Mutating an antibody Fv against the trigger factor PPIase domain

The binder covers a mixed surface of hydrophobic strand residues, exposed glutamates and a histidine-rich hairpin. This surface belongs to the FKBP-type PPIase domain of trigger factor from Deinococcus radiodurans. All structures and binding outcomes here are computed, and none has been tested experimentally.

Target sequence: ADQVTIQELGEGDSEEGGSYPIYLDMAEEHVRNALLGKSAGDVVDITVPAHQHGDHEHAEHTVRVKVVEVSSKKLQ

Starting Fv: VH: EVQLVESGAEVKKPGSSVKVSCKASGDTFSNYAISWVRQAPGQGLEWMGGINIIFGTPNYAQKFQGRVTITADESTSTAYMELSSLRSEDTAVYYCARSFADYYPDSNYYDGMDVWGQGTTVTVSS VL: QSALTQPASVSGSLGQSVTISCTGSSSDAGRYFTVSWYQQHPGKAPNLMIYDSTRASGVSNRFSGSKSGNTASLTISGLQAEDEADYYCSSAGRFSPPVFGGGTKLTVL

Here is the predicted structure of the unmutated complex.
């Protein structure tokens, strides 16, 4: 798959949030590895390592997502 | 110290396009992200999209997908926002703002807008 | 793409404290995300006050931010005349594009 659309889940796996495309060839390795081989409906935990954001350092944390759609480059 | 200077006010007809520029001075441009935020008269702030300068990757708010194009030219330290198919509802002040850059090209962390342009007024009228 | 709800207005007297709330949807509870606060005086660009509960450079320690569940709060102590402005919260996350709250007009009495 070339693109995986994900939806970040809230408390109790709430699905009220919006969807966001992840382009696997441009994704960080840990994101790509978590999403490769997944299918629509799968729930995936993605660990975001500690990292810099501007002047601030964000601690390692886990984001729980649902795979909404999987597609390939041939769609464009 | 970084300053963001936007292009001048625009008066546009419905159906046309507008392209607003945002030139950074002072600090380096290449290690940040630039967001575009608009504000209609008497209304709140609305994020339109942004571009991560580190990777050259834009992200767009869903509402504007297909009508907005955000680009950057590192050699001139200038970001651009082009909004097409203008309507009267697009009348607003358009701000550029420097966001904290994230080192992930697929990140939506455009929060922490610590430097803002002066705003560009775009008026869409027949 | 969560909506953020702020009160339309709040007021306080000189020298007192006020708190402005910013409430996300139920989908924001349990998610990791950052919340920022911006001050905007009439005719001016917004100014970052708080980023992820940390004061921006040069911002008075009278301003503080906190977050619990899907609600963030901006507290301004020792109110001064120049604090009269519009205040916006904003939220973004690793996979969640930024949204702004509707804004709160603070009146200093």
């Amino acid at each position: 798959a070339d693109q995986v659309t994900i939806q970040e889940l809230g408390e109790g796996d709430s699905e009220e949030g919006g969807s966001y495309p992840i382009y696997l060839d441009m994704a960080e390795e840990h994101v790509r590895n978590a999403l490769l081989g997944k299918s629509a409906g799968d729930v995936v935990d993605i660990t975001v390592p500690a990292h810099q954001h501007g002047d601030h350092e964000h601690a390692e944390h886990t984001v729980r997502v649902k795979v909404v759609e999987v597609s390939s480059k041939k769609l464009q | 110290e970084v300053q963001l200077v936007e292009s001048g006010a625009e008066v546009k007809k419905p159906g046309s396009s507008v392209k607003v520029s945002c030139k950074a001075s002072g600090d380096t441009f290449s290690n940040y992200a630039i967001s575009w935020v608009r504000q209609a008269p008497g209304q709140g702030l609305e994020w339109m999209g942004g571009i991560n300068i580190i990777f050259g990757t834009p992200n767009y708010a869903q509402k504007f997908q297909g009508r907005v194009t955000i680009t950057a030219d590192e050699s001139t330290s200038t970001a651009y926002m082009e909004l097409s198919s203008l309507r009267s509802e697009d009348t607003a002040v358009y701000y550029c703002a420097r966001s904290f850059a994230d080192y992930y090209p697929d990140s939506n962390y455009y929060d922490g807008m610590d430097v803002w342009g002066q705003g560009t007024t775009v008026t869409v009228s027949s | 793409q969560s909506a953020l709800t702020q009160p339309a207005s709040v007021s306080g007297s000189l020298g007192q404290s006020v708190t402005i709330s910013c409430t996300g949807s139920s989908s924001d509870a349990g998610r990791y995300f950052t919340v920022s606060w911006y001050q905007q005086h009439p005719g001016k660009a917004p100014n970052l006050m708080i980023y992820d509960s940390t004061r921006a450079s040069g911002v008075s320690n009278r301003f503080s931010g906190s977050k619990s569940g899907n609600t963030a709060s901006l507290t301004i102590s020792g109110l001064q005349a120049e604090d009269e402005a519009d205040y916006y919260c904003s939220s973004a996350g690793r996979f969640s594009p930024p949204v702004f709250g509707g804004g709160t007009k603070l009146t200093v009495l």

H: and L: mark the binder's heavy and light chains, and unprefixed residues are the target's. Numbering runs sequentially along each chain. Each mutant is made from, and compared with, the best design so far, called the working design.

Would lysine in place of L:Tyr51, tyrosine in place of L:Phe95 and lysine in place of L:Ser96 raise or lower predicted binding? Probably lower it. The original residues hydrogen-bond to His53, nestle among Ile6, Ile22, Ile46 and Val63, and hydrogen-bond to Glu8, respectively. The mutant cannot be placed reliably, so its contacts offer no explanation.

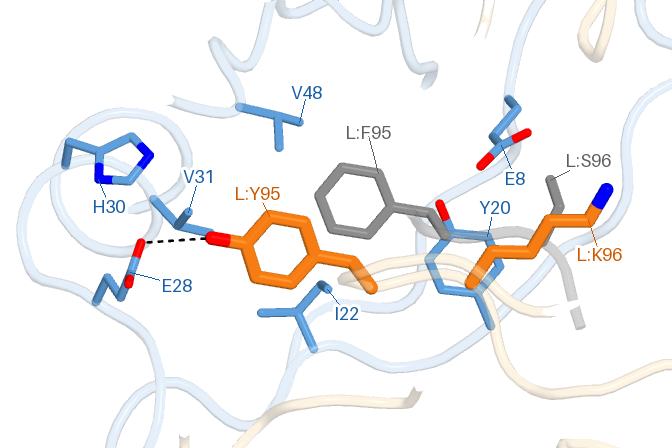
L:Tyr95 and L:Lys96 with Glu8, Tyr20 and Ile22; old side chains are gray, new ones orange and target residues blue. Dashes in these pictures mark polar contacts in a single prediction; only those that persist from model to model count as bonds in the text.

What is expected from isoleucine in place of H:Thr57, arginine in place of L:Gly93 and tyrosine in place of L:Arg94? Predicted binding improves, and this becomes the working design. L:Arg93 reaches Glu8 and forms a salt bridge with Glu16. L:Tyr94 keeps the Val48 contact and adds His51, His58 and His61, while H:Ile57 lets go of Met26. A cation among glutamates and a ring among histidines plausibly help, though neither is tested alone.

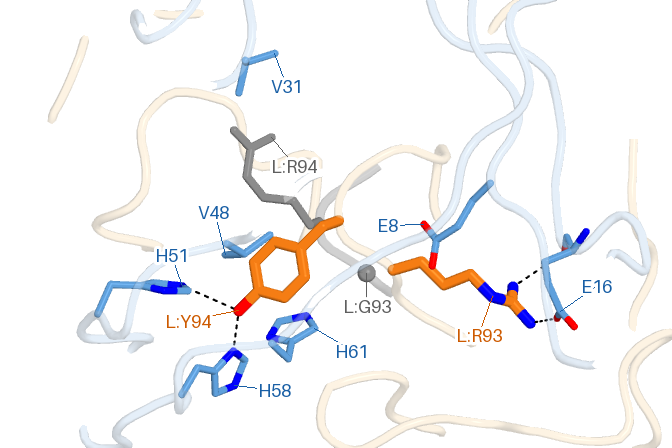
L:Tyr94 and L:Arg93 with Glu8, Glu16, Val48 and His51.

Is the mutant with lysine in place of H:Ile54, tyrosine in place of H:Phe55 and glutamate in place of H:Phe100 a gain, a loss or neutral? Neutral, by prediction, so it is not kept. The first two positions stay off the target. H:Glu100 retains His53 and Gly54 and adds a backbone hydrogen bond to His53, while L:Arg93 loses its glutamate contacts.

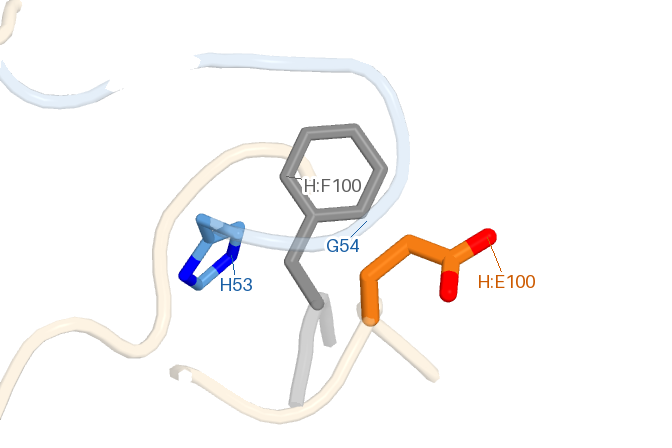
H:Glu100 with His53 and Gly54, the old binder overlaid on the new pose.

Can I use serine in place of H:Tyr103, proline in place of H:Tyr104 and isoleucine in place of L:Tyr94 without losing binding? No, predicted binding drops. H:Ser103 loses Gln52, H:Pro104 trades His30, Val48, Pro49 and His51 for His53, and L:Ile94 touches only Val63. The binder shifts, perhaps for want of those broad rings.

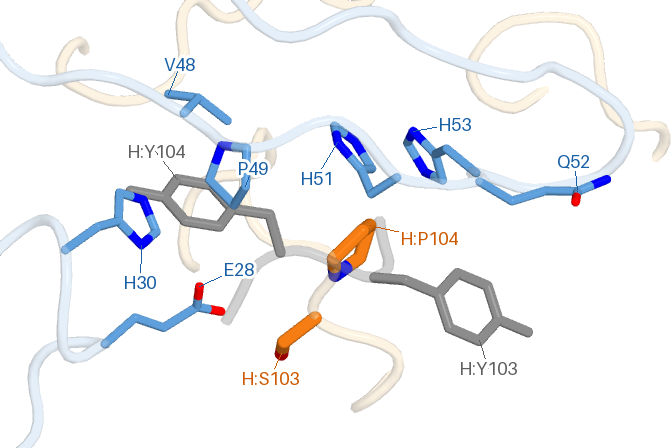
H:Pro104 and H:Ser103 with His30, His51, Gln52 and His53.

Would phenylalanine in place of H:Asn59, serine in place of H:Tyr103 and asparagine in place of H:Asp111 destabilise the complex? Yes, the modelled complex is less stable. H:Phe59 spreads across Ser19, Tyr20 and Pro21 but gives up the hydrogen bond to Tyr20. H:Ser103 loses its backbone bond with Gln52, and H:Asn111 bonds His53 through backbone instead of side chain. The extra packing apparently does not compensate.

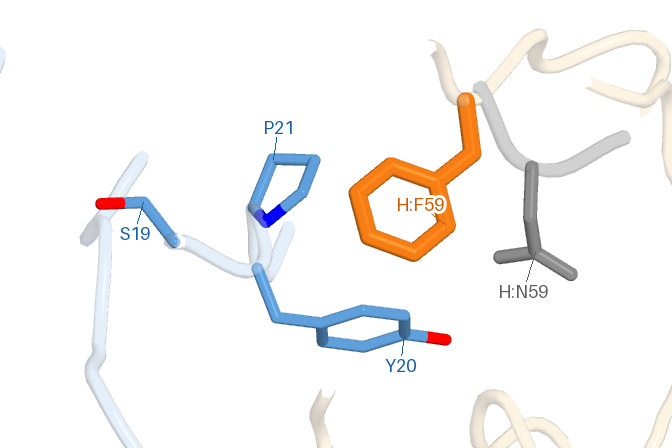
H:Phe59 with Ser19, Tyr20 and Pro21.

Should aspartate in place of H:Tyr103 and glutamine in place of H:Asn108 raise or lower binding? They are predicted to lower it. Each keeps its partner, Gln52 and Tyr20 respectively, and adds a hydrogen bond, so local contacts do not explain the drop. Elsewhere, L:Arg93 loses Glu16 and L:Phe95 loses Val65.

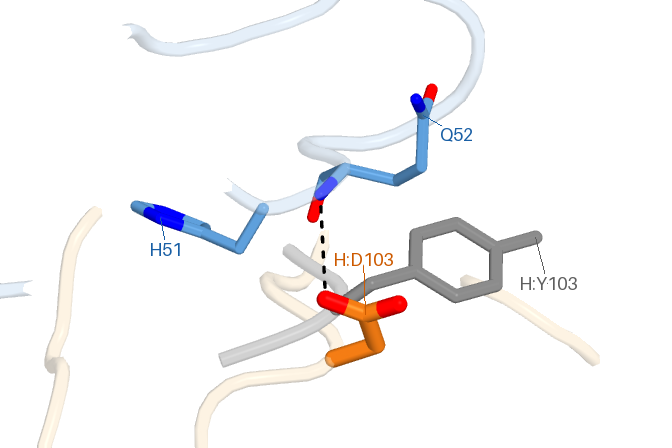
H:Asp103 with His51 and Gln52.

What follows from lysine in place of H:Ile54, glutamate in place of H:Phe100 and tyrosine in place of L:Phe33? Computed binding improves, and all three are carried forward. H:Glu100 stays against Gly54 and gains a backbone bond to His53, while the other positions have no lasting contact before or after. Both heavy-chain mutations appeared in an earlier neutral mutant, and the contacts leave the difference unexplained.

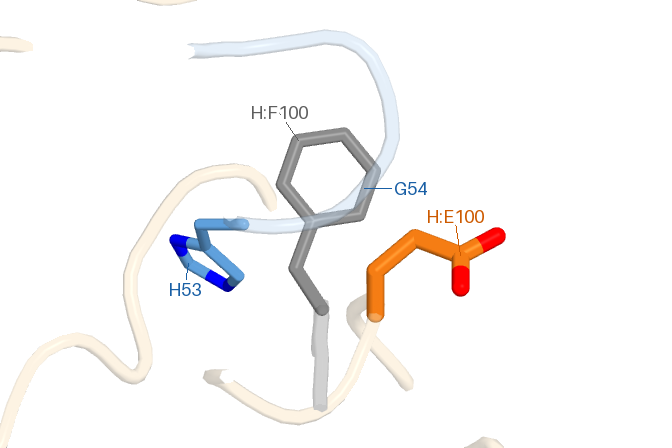
H:Glu100 with His53 and Gly54, the previous binder superimposed on the new pose.

Do leucine in place of H:Glu100 and leucine in place of L:Thr34 amount to a gain, a loss or neither? Neither, as modelled, and the working design stands. H:Leu100 loses Gly54 but keeps the His53 bond, which uses only its backbone. L:Leu34 rests on His58, which threonine merely grazes.

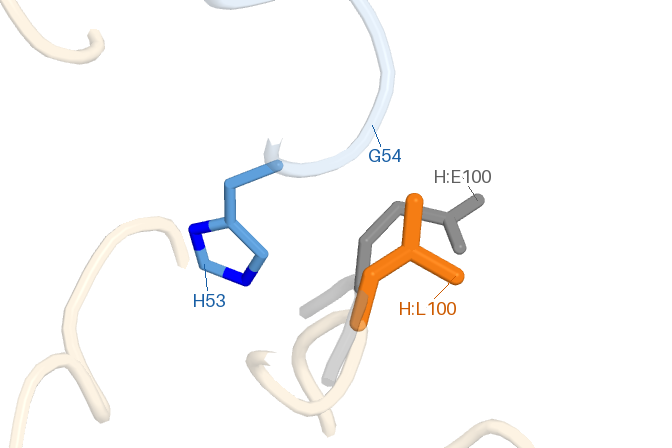
H:Leu100 with His53 and Gly54.

Can I order tyrosine in place of H:Phe55, aspartate in place of H:Tyr103 and leucine in place of L:Pro98 without sacrificing binding? Yes, it is predicted to hold steady, though the mutant is not adopted. H:Tyr55 leaves Met26, H:Asp103 preserves the backbone pairing with Gln52, and L:Leu98, like the proline, stays clear of the target.

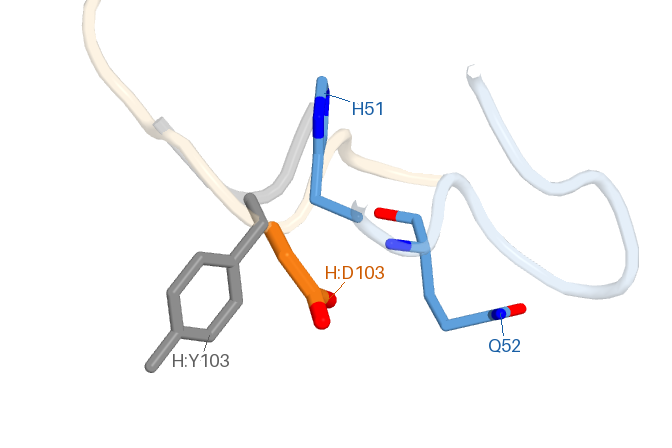
H:Asp103 alongside His51 and Gln52.

Would serine in place of each of H:Tyr103, L:Thr34 and L:Tyr94 destabilise the complex? Yes, the predicted loss is large. H:Ser103 still pairs with Gln52, and L:Ser34 gives up only a faint touch on His58. L:Ser94 exchanges packing against Val48 and His51 for a hydrogen bond to His61, making it the likeliest cause.

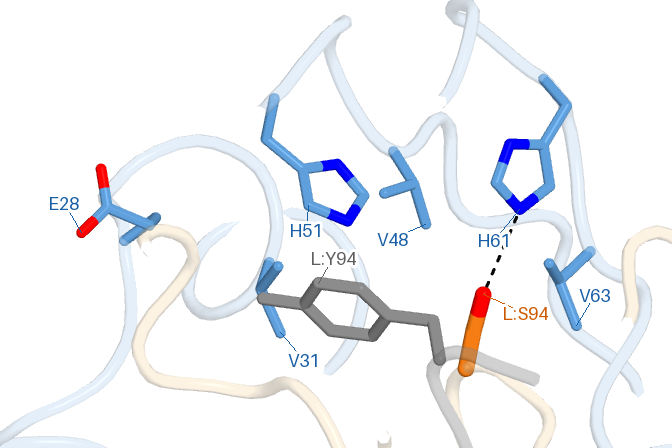
L:Ser94 with Val48, His51 and His61.

Would aspartate in place of H:Tyr103, tyrosine in place of L:Asp28 and valine in place of L:Tyr94 raise or lower binding? Neither; predicted binding is about the same, and nothing is kept. The binder shifts, with H:Asp103 still holding Gln52 and L:Tyr28 newly brushing Glu16. L:Val94 loses His51 but keeps Val48, suggesting that a ring is not essential there.

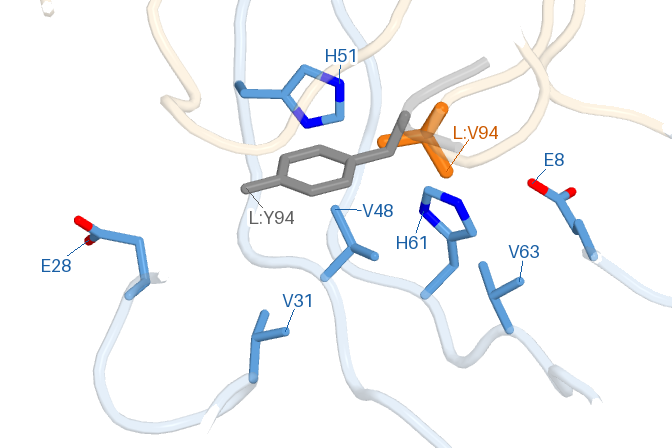
L:Val94 with Val31, Val48 and His51.

What is the outlook for glycine in place of L:Arg93 and tyrosine in place of L:Phe95? Predicted binding is greatly impaired. Glycine forfeits a salt bridge with Glu8. L:Tyr95 keeps most of phenylalanine's hydrophobic neighbours but brings a hydroxyl among them, which may be costly to bury. Either mutation could be responsible.

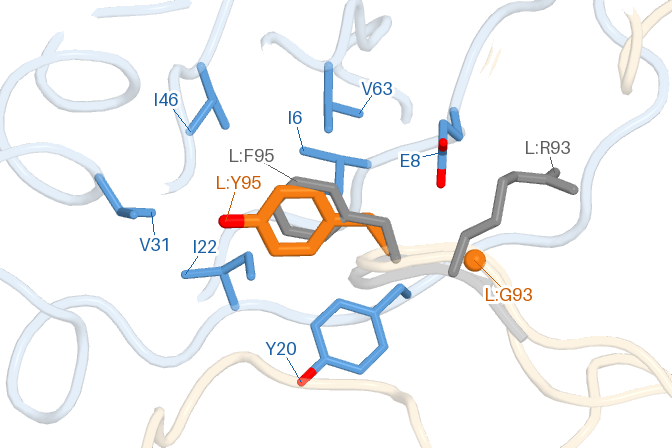
L:Tyr95 and L:Gly93 with Ile6, Glu8, Ile22, Ile46 and Val63.

Is glutamine in place of H:Tyr109 with methionine in place of L:Tyr32 a gain, a loss or neutral? A predicted loss. H:Tyr109 holds His53 and His58, and L:Tyr32 holds His58, Ala59 and His61. Neither replacement keeps a stable contact and the binder shifts, suggesting that these rings brace the hairpin.

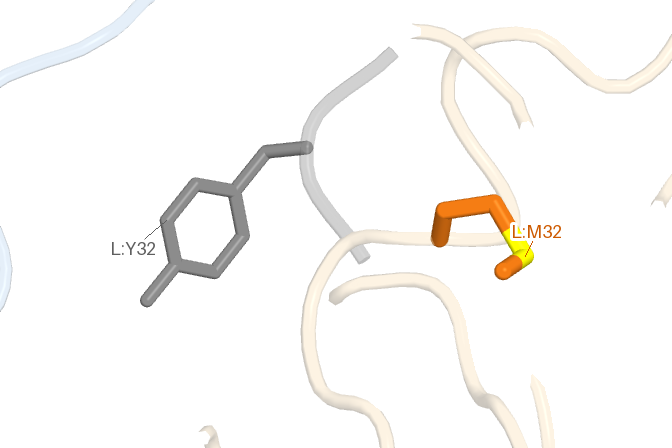
L:Met32, with the old binder overlaid on the new pose and no target residue near enough to draw.

Can I put leucine in place of H:Tyr103 and serine in place of L:Tyr51 without losing binding? Yes, it is expected to hold, and the working design stays as it is. Hydrogen bonds to Gln52 and His53 give way to glancing contacts with His51 and His56, so both tyrosines seem replaceable.

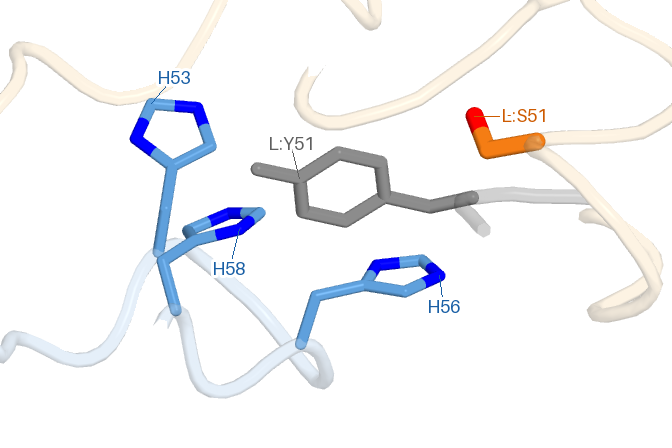
L:Ser51 with His53, His56 and His58.

Would tyrosine in place of H:Phe55, serine in place of L:Thr34 and proline in place of L:Tyr94 destabilise the complex? Yes, severely, by prediction. H:Tyr55 loosens from Met26, and L:Ser34 still skims His58. L:Pro94 keeps Val48 and swaps His51 for His61 and Val63 as the binder shifts. Since valine is tolerated there, proline's constraint on the backbone may be the trouble.

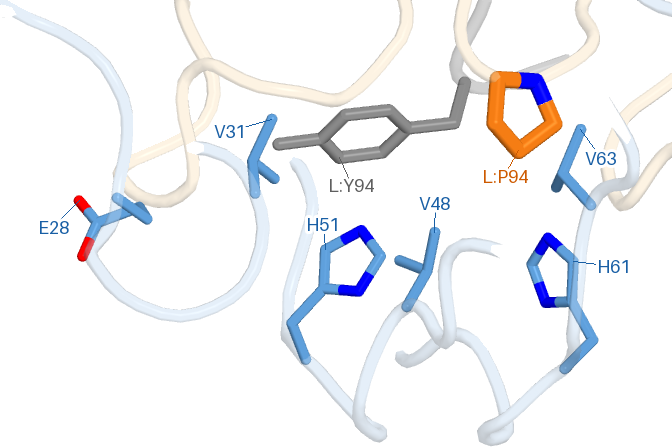
L:Pro94 with Val48, His51, His61 and Val63.

Should histidine in place of H:Asp102, asparagine in place of L:Tyr51 and lysine in place of L:Phe95 raise or lower binding? They are predicted to lower it sharply. The first two lose their hold on the hairpin histidines. L:Lys95 leaves the hydrophobic cluster for Tyr20 and a salt bridge with Glu28, and the binder sits differently, plausibly because a charge resists burial.

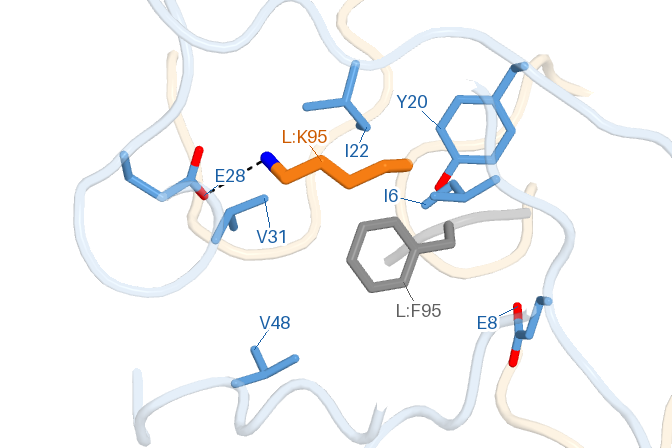
L:Lys95 with Ile6, Tyr20, Ile22 and Glu28.

What is expected from proline in place of H:Ala101 and aspartate in place of H:Gly112? Predicted binding improves, and both are kept. H:Asp112 hydrogen-bonds to His53, where glycine has no lasting contact. H:Pro101, like alanine, only grazes His53, but it may stiffen the loop. Their contributions cannot be separated.

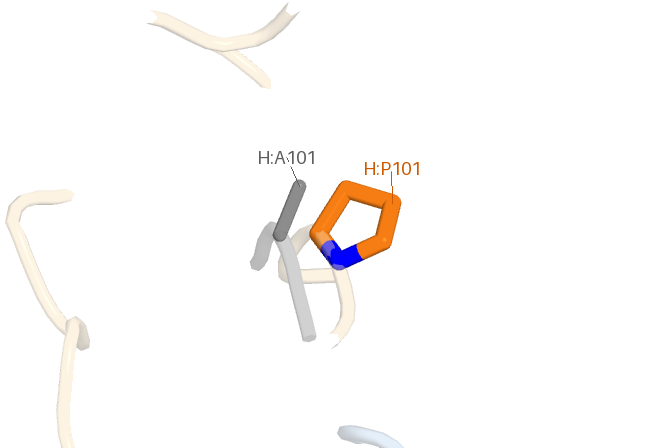
H:Pro101, with no target residue near enough to draw.

That mutant is the best design overall, with a confidently modelled interface and far better predicted binding than the start. It carries H:Lys54, H:Ile57, H:Glu100, H:Pro101, H:Asp112, L:Tyr33, L:Arg93 and L:Tyr94.

Final Fv: VH: EVQLVESGAEVKKPGSSVKVSCKASGDTFSNYAISWVRQAPGQGLEWMGGINIKFGIPNYAQKFQGRVTITADESTSTAYMELSSLRSEDTAVYYCARSEPDYYPDSNYYDDMDVWGQGTTVTVSS VL: QSALTQPASVSGSLGQSVTISCTGSSSDAGRYYTVSWYQQHPGKAPNLMIYDSTRASGVSNRFSGSKSGNTASLTISGLQAEDEADYYCSSARYFSPPVFGGGTKLTVL

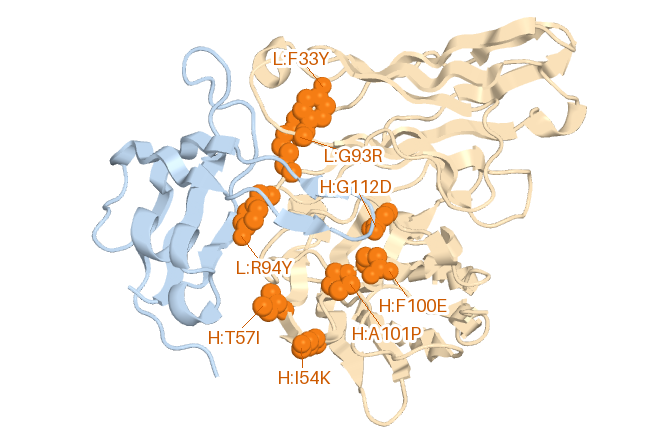
The final complex, with the target pale blue, the binder pale orange and side chains that differ from the start as orange spheres.

What does this target want from a binder? Every mutant combines mutations, so single-position preferences are inferences. In the third light-chain loop, the predictions favor a nonpolar ring, L:Phe95, against Ile6, Ile22, Val31, Ile46 and Val63, and a positive L:Arg93 near Glu8. Between them they favor L:Tyr94 against Val48, with valine tolerated.

Around the histidines, they favor rings and hydrogen-bond acceptors: H:Tyr104 against His30 and His51, H:Tyr109 and L:Tyr32 against His58 and His61, and H:Asp102 and H:Asp112 bonded to His51 and His53. H:Glu100 and H:Tyr103 bond through their backbones and allow more variety, although every mutant with H:Ser103 fares worse.

The predictions argue against a hydroxyl or charge in place of L:Phe95's plain ring, serine or proline in place of L:Tyr94, and stripping away H:Tyr104, H:Tyr109 or L:Tyr32. A new hydrogen bond or salt bridge does not appear to repay the loss of that central packing.